Mutational analysis of a nanobody designed against an AlpA family regulator

Target, an AlpA family transcriptional regulator from Azonexus (possibly a single domain): MVNKEKVLAEEEKLVARQRAEARRAIVHQLLEQFSRLPNEAHVRLPVVMALYACSAATVWRNVKTGAVPVPRKFGSRVTAWNVGELRASLAA

Starting nanobody (VHH): QVQLQESGGGLVQAGGSLRLSCAASGRTSRLKTMGWFRQAPGKEREFVAAIILIVEVIKYVDSVKGRFTISRDNSKNTVYLEMNSLKPEDTAVYYCGAITKPLRISTDAEEYDYWGQGTQVTVSS

Residues were numbered sequentially along each chain, without an antibody numbering scheme. The site was a largely hydrophobic, helical surface comprising target His28, Leu31, Glu32, Phe34 and Leu51, together with Arg87, Leu90 and Ala91 near the C-terminus. The nanobody met it with CDR2 and CDR3. Nothing was measured experimentally; all structures and effects on binding were computed. Each variant was made from, and compared with, the current lead, initially the starting nanobody.

1. Nanobody Arg104, a CDR3 residue that only grazed target Leu90, was mutated to Lys. Computed binding was essentially unchanged, and the mutation was not kept. Lys104 packed against Leu90, but the closer contact brought no evident gain. One long, positively charged side chain apparently served as well as the other.

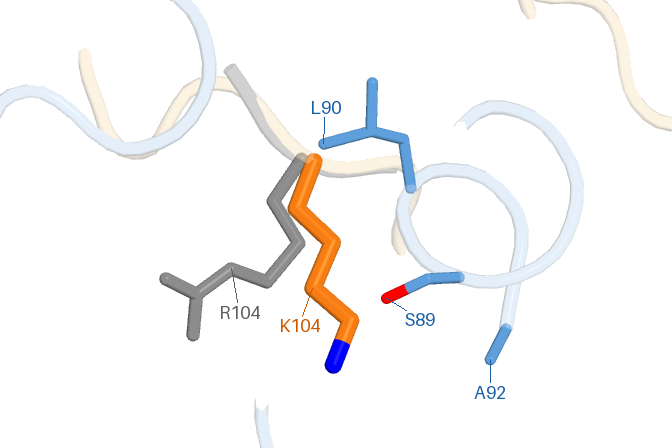
Arg104 to Lys beside target Ser89, Leu90 and Ala92, with the old side chain in gray, the new one in orange and target residues in blue. These views use one predicted model apiece and draw its polar contacts as dashes; a bond that most other predictions lack is treated as absent in the text.

2. Ile105 to Glu altered a CDR3 residue that packed against target Ala91 and formed a backbone-to-backbone hydrogen bond with Leu90. The mutation was predicted to impair binding severely, and the variant could not be placed reliably on the target. A carboxylate is probably a poor partner for the methyl group of Ala91, and losing that packing may have unsettled the hydrogen bond.

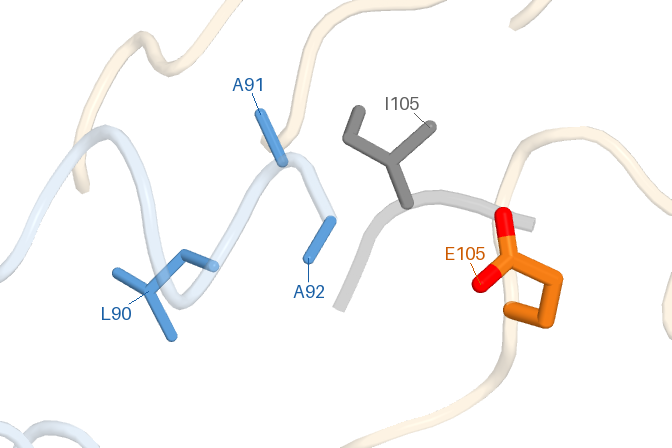
Ile105 to Glu, superimposed on the earlier design's pose, with target Leu90, Ala91 and Ala92.

3. The nanobody's own Leu31, in CDR1, had no persistent target contact and was mutated to Ile. The variant was about level with the current lead by the score and was set aside. Ile31 also stayed clear of the target, consistent with a conservative exchange outside the interface.

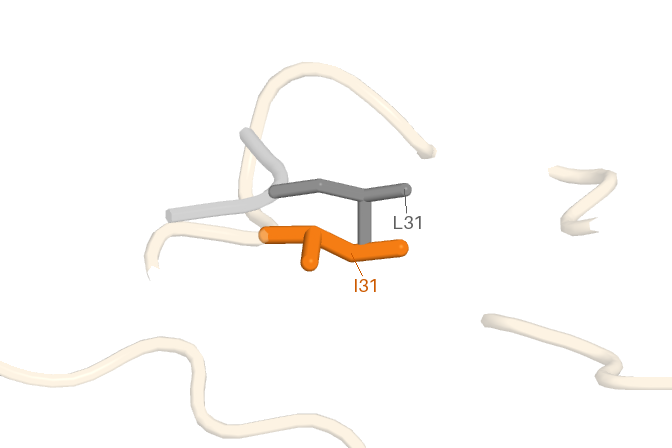
Nanobody Leu31 to Ile, with no target residue near enough to be drawn.

4. Arg104 to Tyr placed an aromatic ring at the CDR3 position that brushed target Leu90. The calculation disfavored it, and no well-defined complex emerged. Because Lys had been tolerated, the loss of positive charge or of side-chain flexibility was a plausible cause.

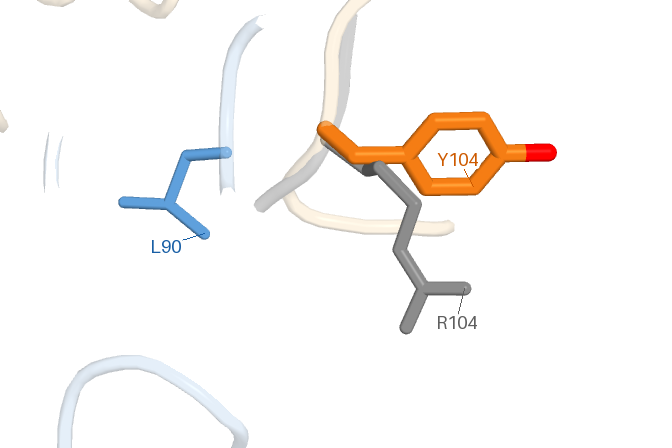
Arg104 to Tyr, shown with target Leu90.

5. The same Arg104, in marginal contact with target Leu90, was mutated to Met. Computed binding went down sharply, and the binding geometry was uncertain. Met is long and flexible but uncharged, so the results with Lys, Tyr and Met together suggested that positive charge mattered here, although the contacts revealed no acidic partner.

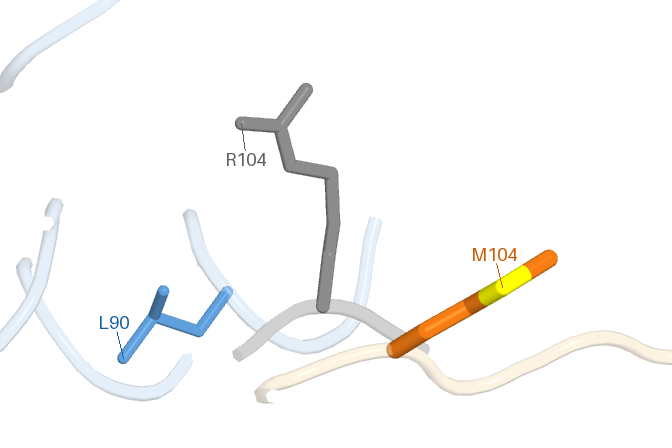
Arg104 to Met, shown with target Leu90.

6. Val57 to Thr changed a CDR2 residue that rested against target Arg87, Leu90 and Ala91. This variant was inferior by the score and gave no dependable pose. Thr has nearly the shape of Val but carries a hydroxyl in place of one methyl, and that polar group was probably unwelcome against a mostly nonpolar patch.

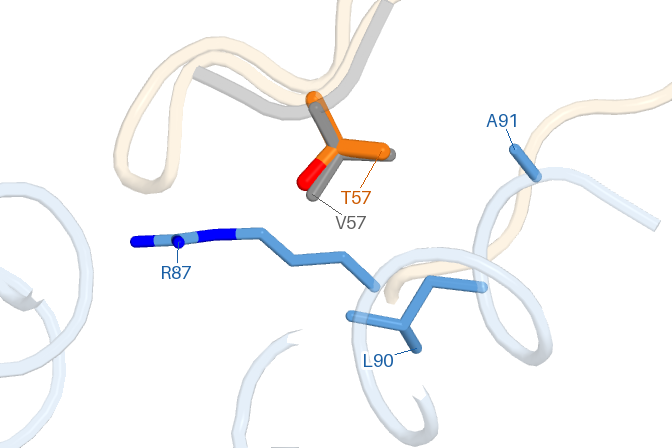
Val57 to Thr among target Arg87, Leu90 and Ala91.

7. Val55 to Thr in CDR2 was combined with Leu103 to Val and Ile105 to Ala in CDR3. Val55 had packed against target Leu31 and Phe34, Leu103 against Leu31 and Leu51, and Ile105 against Ala91, with its backbone bonded to Leu90. The combination was strongly disfavored by the calculation, and its position on the target was unresolved. Each mutation removed nonpolar surface from the interface, a likely explanation, but their separate effects could not be distinguished.

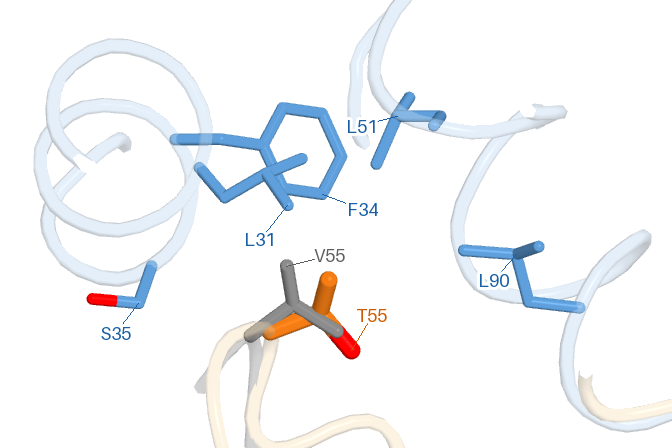
Val55 to Thr, superimposed on the earlier design's pose, with target Leu31, Phe34, Ser35, Leu51 and Leu90.

8. Pro102, in CDR3 and without a stable target contact, was mutated to Glu. The change was predicted to improve binding, and the variant became the current lead. Glu102 made no stable contact either, so the interface did not explain the gain. Removing the proline ring may have let the loop position the adjacent Leu103 more comfortably.

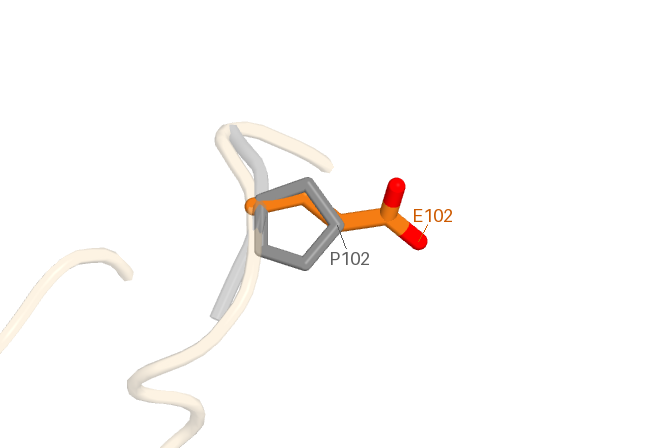
Pro102 to Glu, with no target residue within drawing range.

9. Val55 to Ile and Glu56 to Gly in CDR2 were introduced with Ala109 to Pro in CDR3. Of the old residues, only Val55 consistently touched the target, at Leu31 and Phe34. Computed binding went up, and all three mutations were carried forward in the current lead. Ile55 kept those contacts and also reached Leu51, while nanobody Val57 lost its packing against Leu90. Gly56 and Pro109 made no lasting contact. Better filling of the hydrophobic patch was a plausible contributor, but the loop conformations may also have changed, and no mutation could be credited alone.

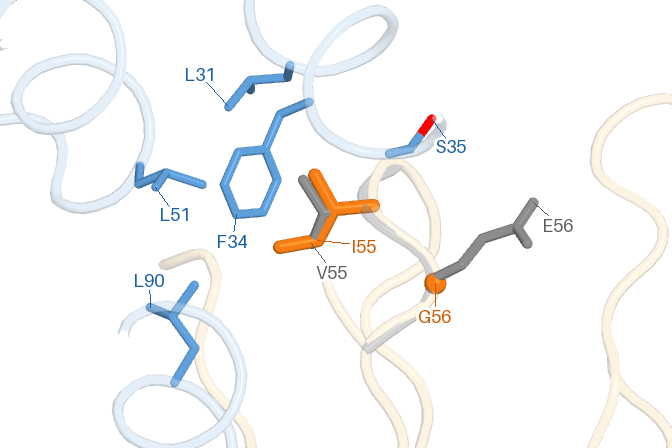
Val55 to Ile and Glu56 to Gly, with target Leu31, Phe34, Ser35, Leu51 and Leu90.

10. Ile99 to Arg changed a residue near the start of CDR3 that had no regular contact with the target. The variant was superior by the score and became the current lead. Arg99 did not engage the target itself, but nanobody Val57 regained its packing against Leu90, and Arg104 formed a hydrogen bond to the backbone of target Ser89. The effect was therefore probably indirect, perhaps through the way CDR3 was seated.

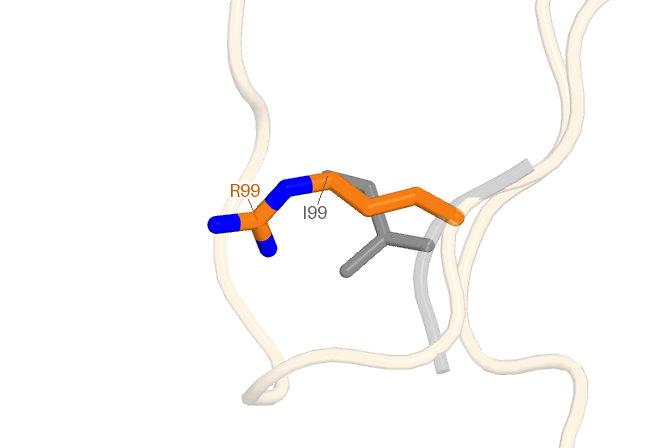
Ile99 to Arg, with no target residue close enough to appear.

11. Ile52 to Met in CDR2 accompanied Leu103 to Trp and Arg104 to Thr in CDR3. Ile52 had lightly touched target Leu90, Leu103 had packed against Leu31 and Leu51, and Arg104 had bonded to the Ser89 backbone. A large loss of binding was predicted. Met52 had no sustained contact, Trp103 lay against target Ala53 instead, and Thr104 merely skimmed Leu90. Nanobody Ile105 also lost its packing against Ala91. The indole may have been too large for the space Leu103 had occupied, but the charge and hydrogen bond at 104 were lost simultaneously, so the cause was not isolated.

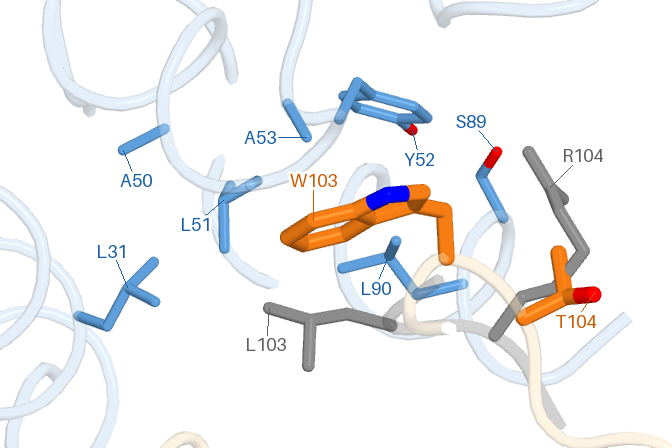
Leu103 to Trp and Arg104 to Thr, with target Leu31, Ala50, Leu51, Tyr52, Ala53, Ser89 and Leu90.

12. Val57, nestled in CDR2 against target Arg87, Leu90 and Ala91, was mutated to Phe. Computed binding fell steeply, and the model settled on no reliable arrangement. The ring was probably too bulky for this spot. Taken with the Thr variant, the result suggested that position 57 needed to be both compact and nonpolar.

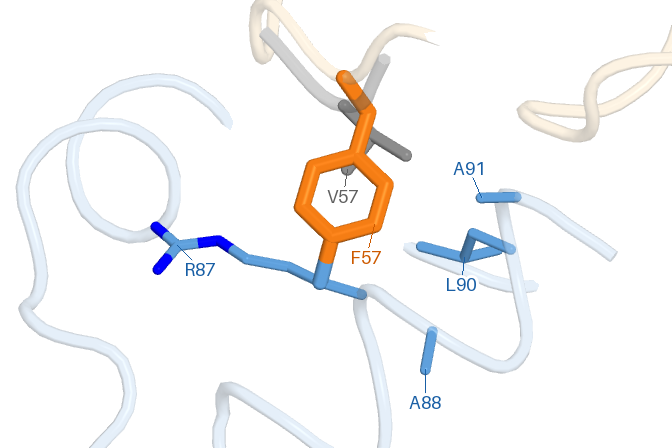
Val57 to Phe near target Arg87, Ala88, Leu90 and Ala91.

13. Ile58 to Leu altered a CDR2 residue in only glancing contact with target Ala91. The calculation showed no clear preference, and the current lead was retained. Leu58 touched Ala91 just as lightly, and nanobody Arg104 gained packing against Leu90. The branching of this peripheral side chain seemed to matter little.

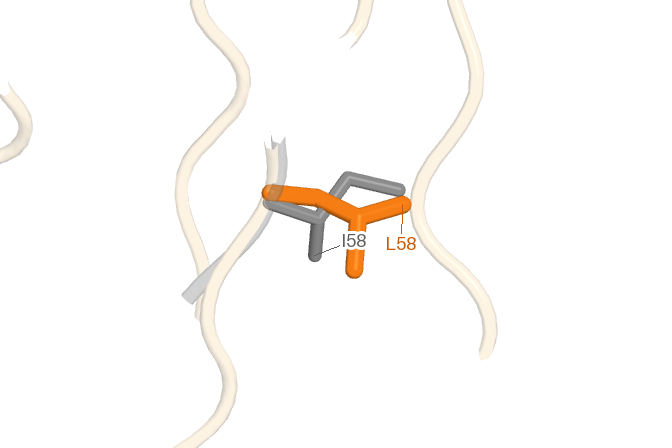
Ile58 to Leu, with no target residue near enough to be shown.

14. Leu103, the CDR3 residue bridging target Leu31 and Leu51, was mutated to Tyr. This was predicted to impair binding. Tyr103 retained Leu31 but lost Leu51, and new packing of nanobody Arg104 against Leu90 did not compensate. As with Trp, a flat aromatic group appeared less able than Leu to fit against both target leucines.

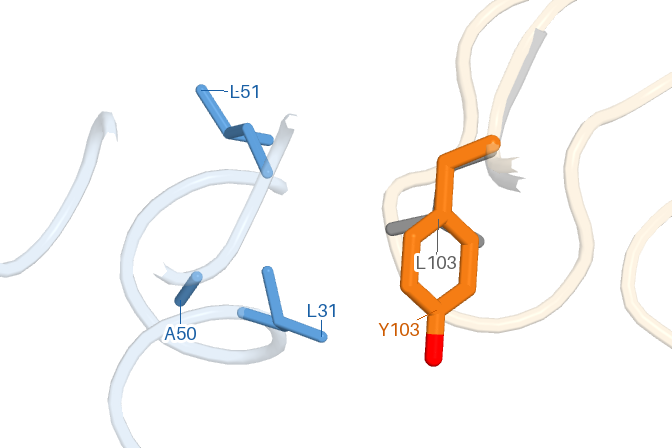
Leu103 to Tyr beside target Leu31, Ala50 and Leu51.

15. Ile54 to Gln and Val57 to Leu in CDR2 were combined with Ile105 to Leu in CDR3. Ile54 had lain against target His28, Leu31 and Glu32, and Val57 against Arg87, Leu90 and Ala91. Ile105 had packed against Ala91 and bonded to the Leu90 backbone. The variant scored as inferior to the current lead. Gln54 kept only Leu31, and both Leu57 and nanobody Lys59 lacked the earlier packing against Ala91, whereas Leu105 preserved the interactions of Ile. The pattern pointed to poorer CDR2 packing without identifying a single mutation as responsible.

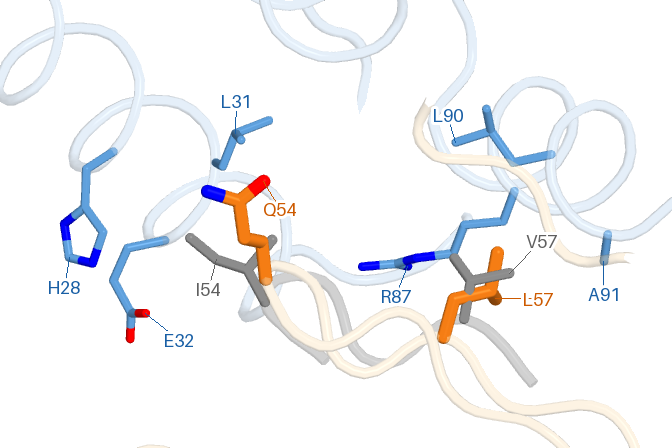
Val57 to Leu and Ile54 to Gln, with target His28, Leu31, Glu32, Arg87, Leu90 and Ala91.

16. Ile55 to Met replaced the CDR2 residue seated against target Leu31, Phe34 and Leu51. The calculation heavily disfavored the change. Met55 still met Phe34 and Leu51 but exchanged Leu31 for Ser35, while nanobody Ile52 and Arg104 both gained packing against Leu90. Added contacts thus did not ensure a better prediction. The longer, flexible chain probably fitted the patch less snugly than β-branched Ile or Val.

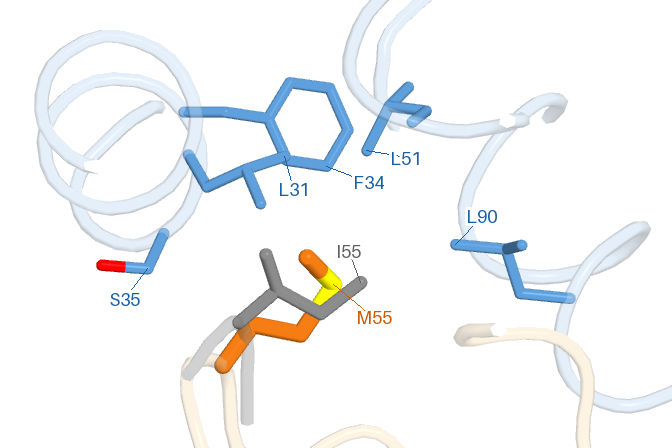
Ile55 to Met among target Leu31, Phe34, Ser35, Leu51 and Leu90.

17. Ile55, with the same contacts to target Leu31, Phe34 and Leu51, was mutated to Thr. Computed binding went down by a wide margin. Thr55 touched Leu31 and Phe34 but no longer reached Leu51, and nanobody Leu103 lost its packing against both Leu31 and Leu51. Branching alone was apparently insufficient: a hydrophobic residue at 55 may also have helped to hold Leu103 in place.

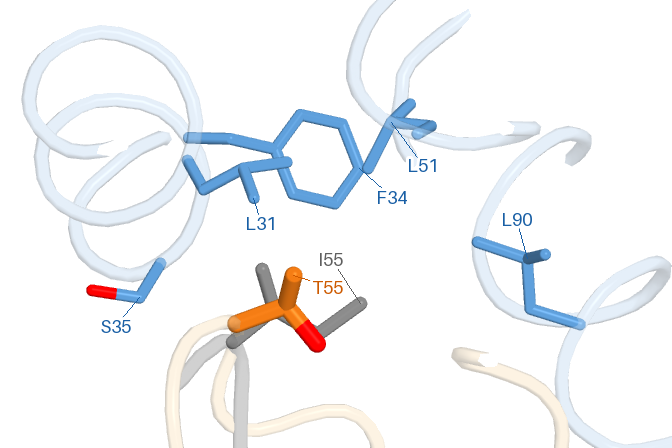
Ile55 to Thr among target Leu31, Phe34, Ser35, Leu51 and Leu90.

18. Ile52 to Tyr and Ile54 to Pro in CDR2 were made together with Ile105 to Leu in CDR3. Ile52 had grazed target Leu90, Ile54 had covered His28, Leu31 and Glu32, and Ile105 had contacted Ala91 and the Leu90 backbone. The variant was far inferior by the score and yielded no trustworthy complex. Proline or the bulky Tyr may have distorted CDR2. Leu105 had preserved its contacts in variant 15, but no mutation here was tested singly.

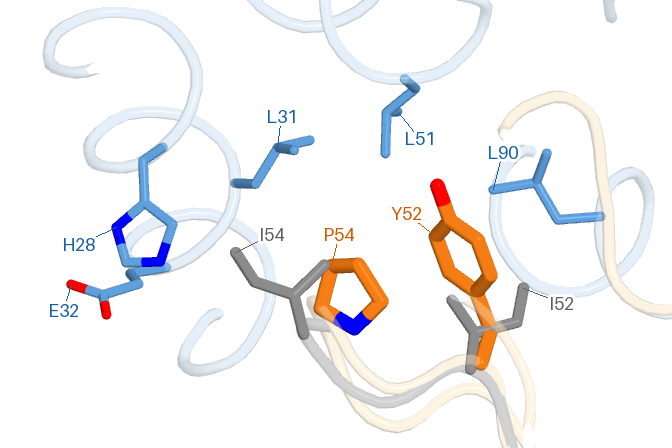
Ile54 to Pro and Ile52 to Tyr, superimposed on the earlier design's pose, with target His28, Leu31, Glu32, Leu51 and Leu90.

19. Ile54 to Leu, Val57 to Leu and Ile58 to Asp were all in CDR2. Ile54 had packed against target His28, Leu31 and Glu32, Val57 had packed against Arg87, Leu90 and Ala91, and Ile58 had brushed Ala91. Together the mutations were predicted to impair binding greatly. Leu54 lost Glu32, but Leu57 and Asp58 kept the contacts of their predecessors. So small a difference did not account for the size of the drop; altered branching or the new negative charge may have disturbed the loop.

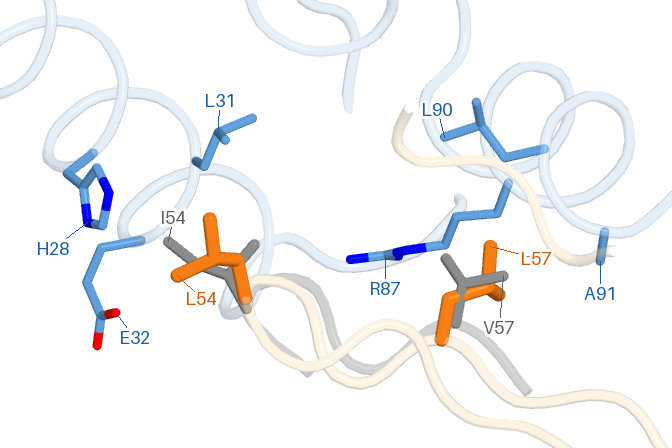
Ile54 to Leu and Val57 to Leu, with target His28, Leu31, Glu32, Arg87, Leu90 and Ala91.

The best design overall was variant 10, carrying Val55 to Ile, Glu56 to Gly, Ile99 to Arg, Pro102 to Glu and Ala109 to Pro. It was far superior to the starting nanobody by the score, and its interface was predicted with confidence.

Final nanobody: QVQLQESGGGLVQAGGSLRLSCAASGRTSRLKTMGWFRQAPGKEREFVAAIILIIGVIKYVDSVKGRFTISRDNSKNTVYLEMNSLKPEDTAVYYCGARTKELRISTDPEEYDYWGQGTQVTVSS

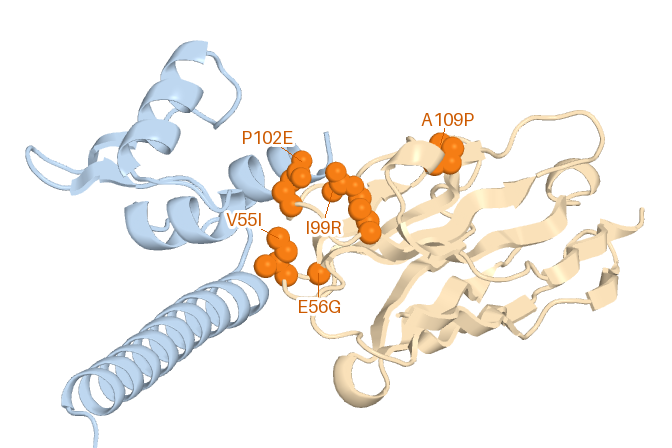
The complete final complex, with the target in pale blue, the nanobody in pale orange and side chains that differ from the start as orange spheres.

Against this target, the predictions favored closely fitted aliphatic side chains on both parts of the site. On one part, nanobody Ile55 covered target Leu31, Phe34 and Leu51, Leu103 joined it on Leu31 and Leu51, and Ile54 lay against His28, Leu31 and Glu32. Near the target's C-terminus, compact Val57 fitted against Arg87, Leu90 and Ala91, and Ile105 packed against Ala91. Hydrogen bonds to the target backbone completed the interface: to Ser89 from Arg104, to Leu90 from the Ile105 main chain, and to Ala91 from Lys59. A positive side chain, Arg or Lys, was preferred at 104. Outside the contact surface, Arg99 and Glu102 were each favored, probably through indirect effects on CDR3.

The calculations argued against polar or charged replacements at 55, 57 and 105, aromatic rings at 57 and 103, flexible Met at 55, and uncharged residues at 104. They also favored keeping Ile54, although its replacements were examined only alongside other mutations.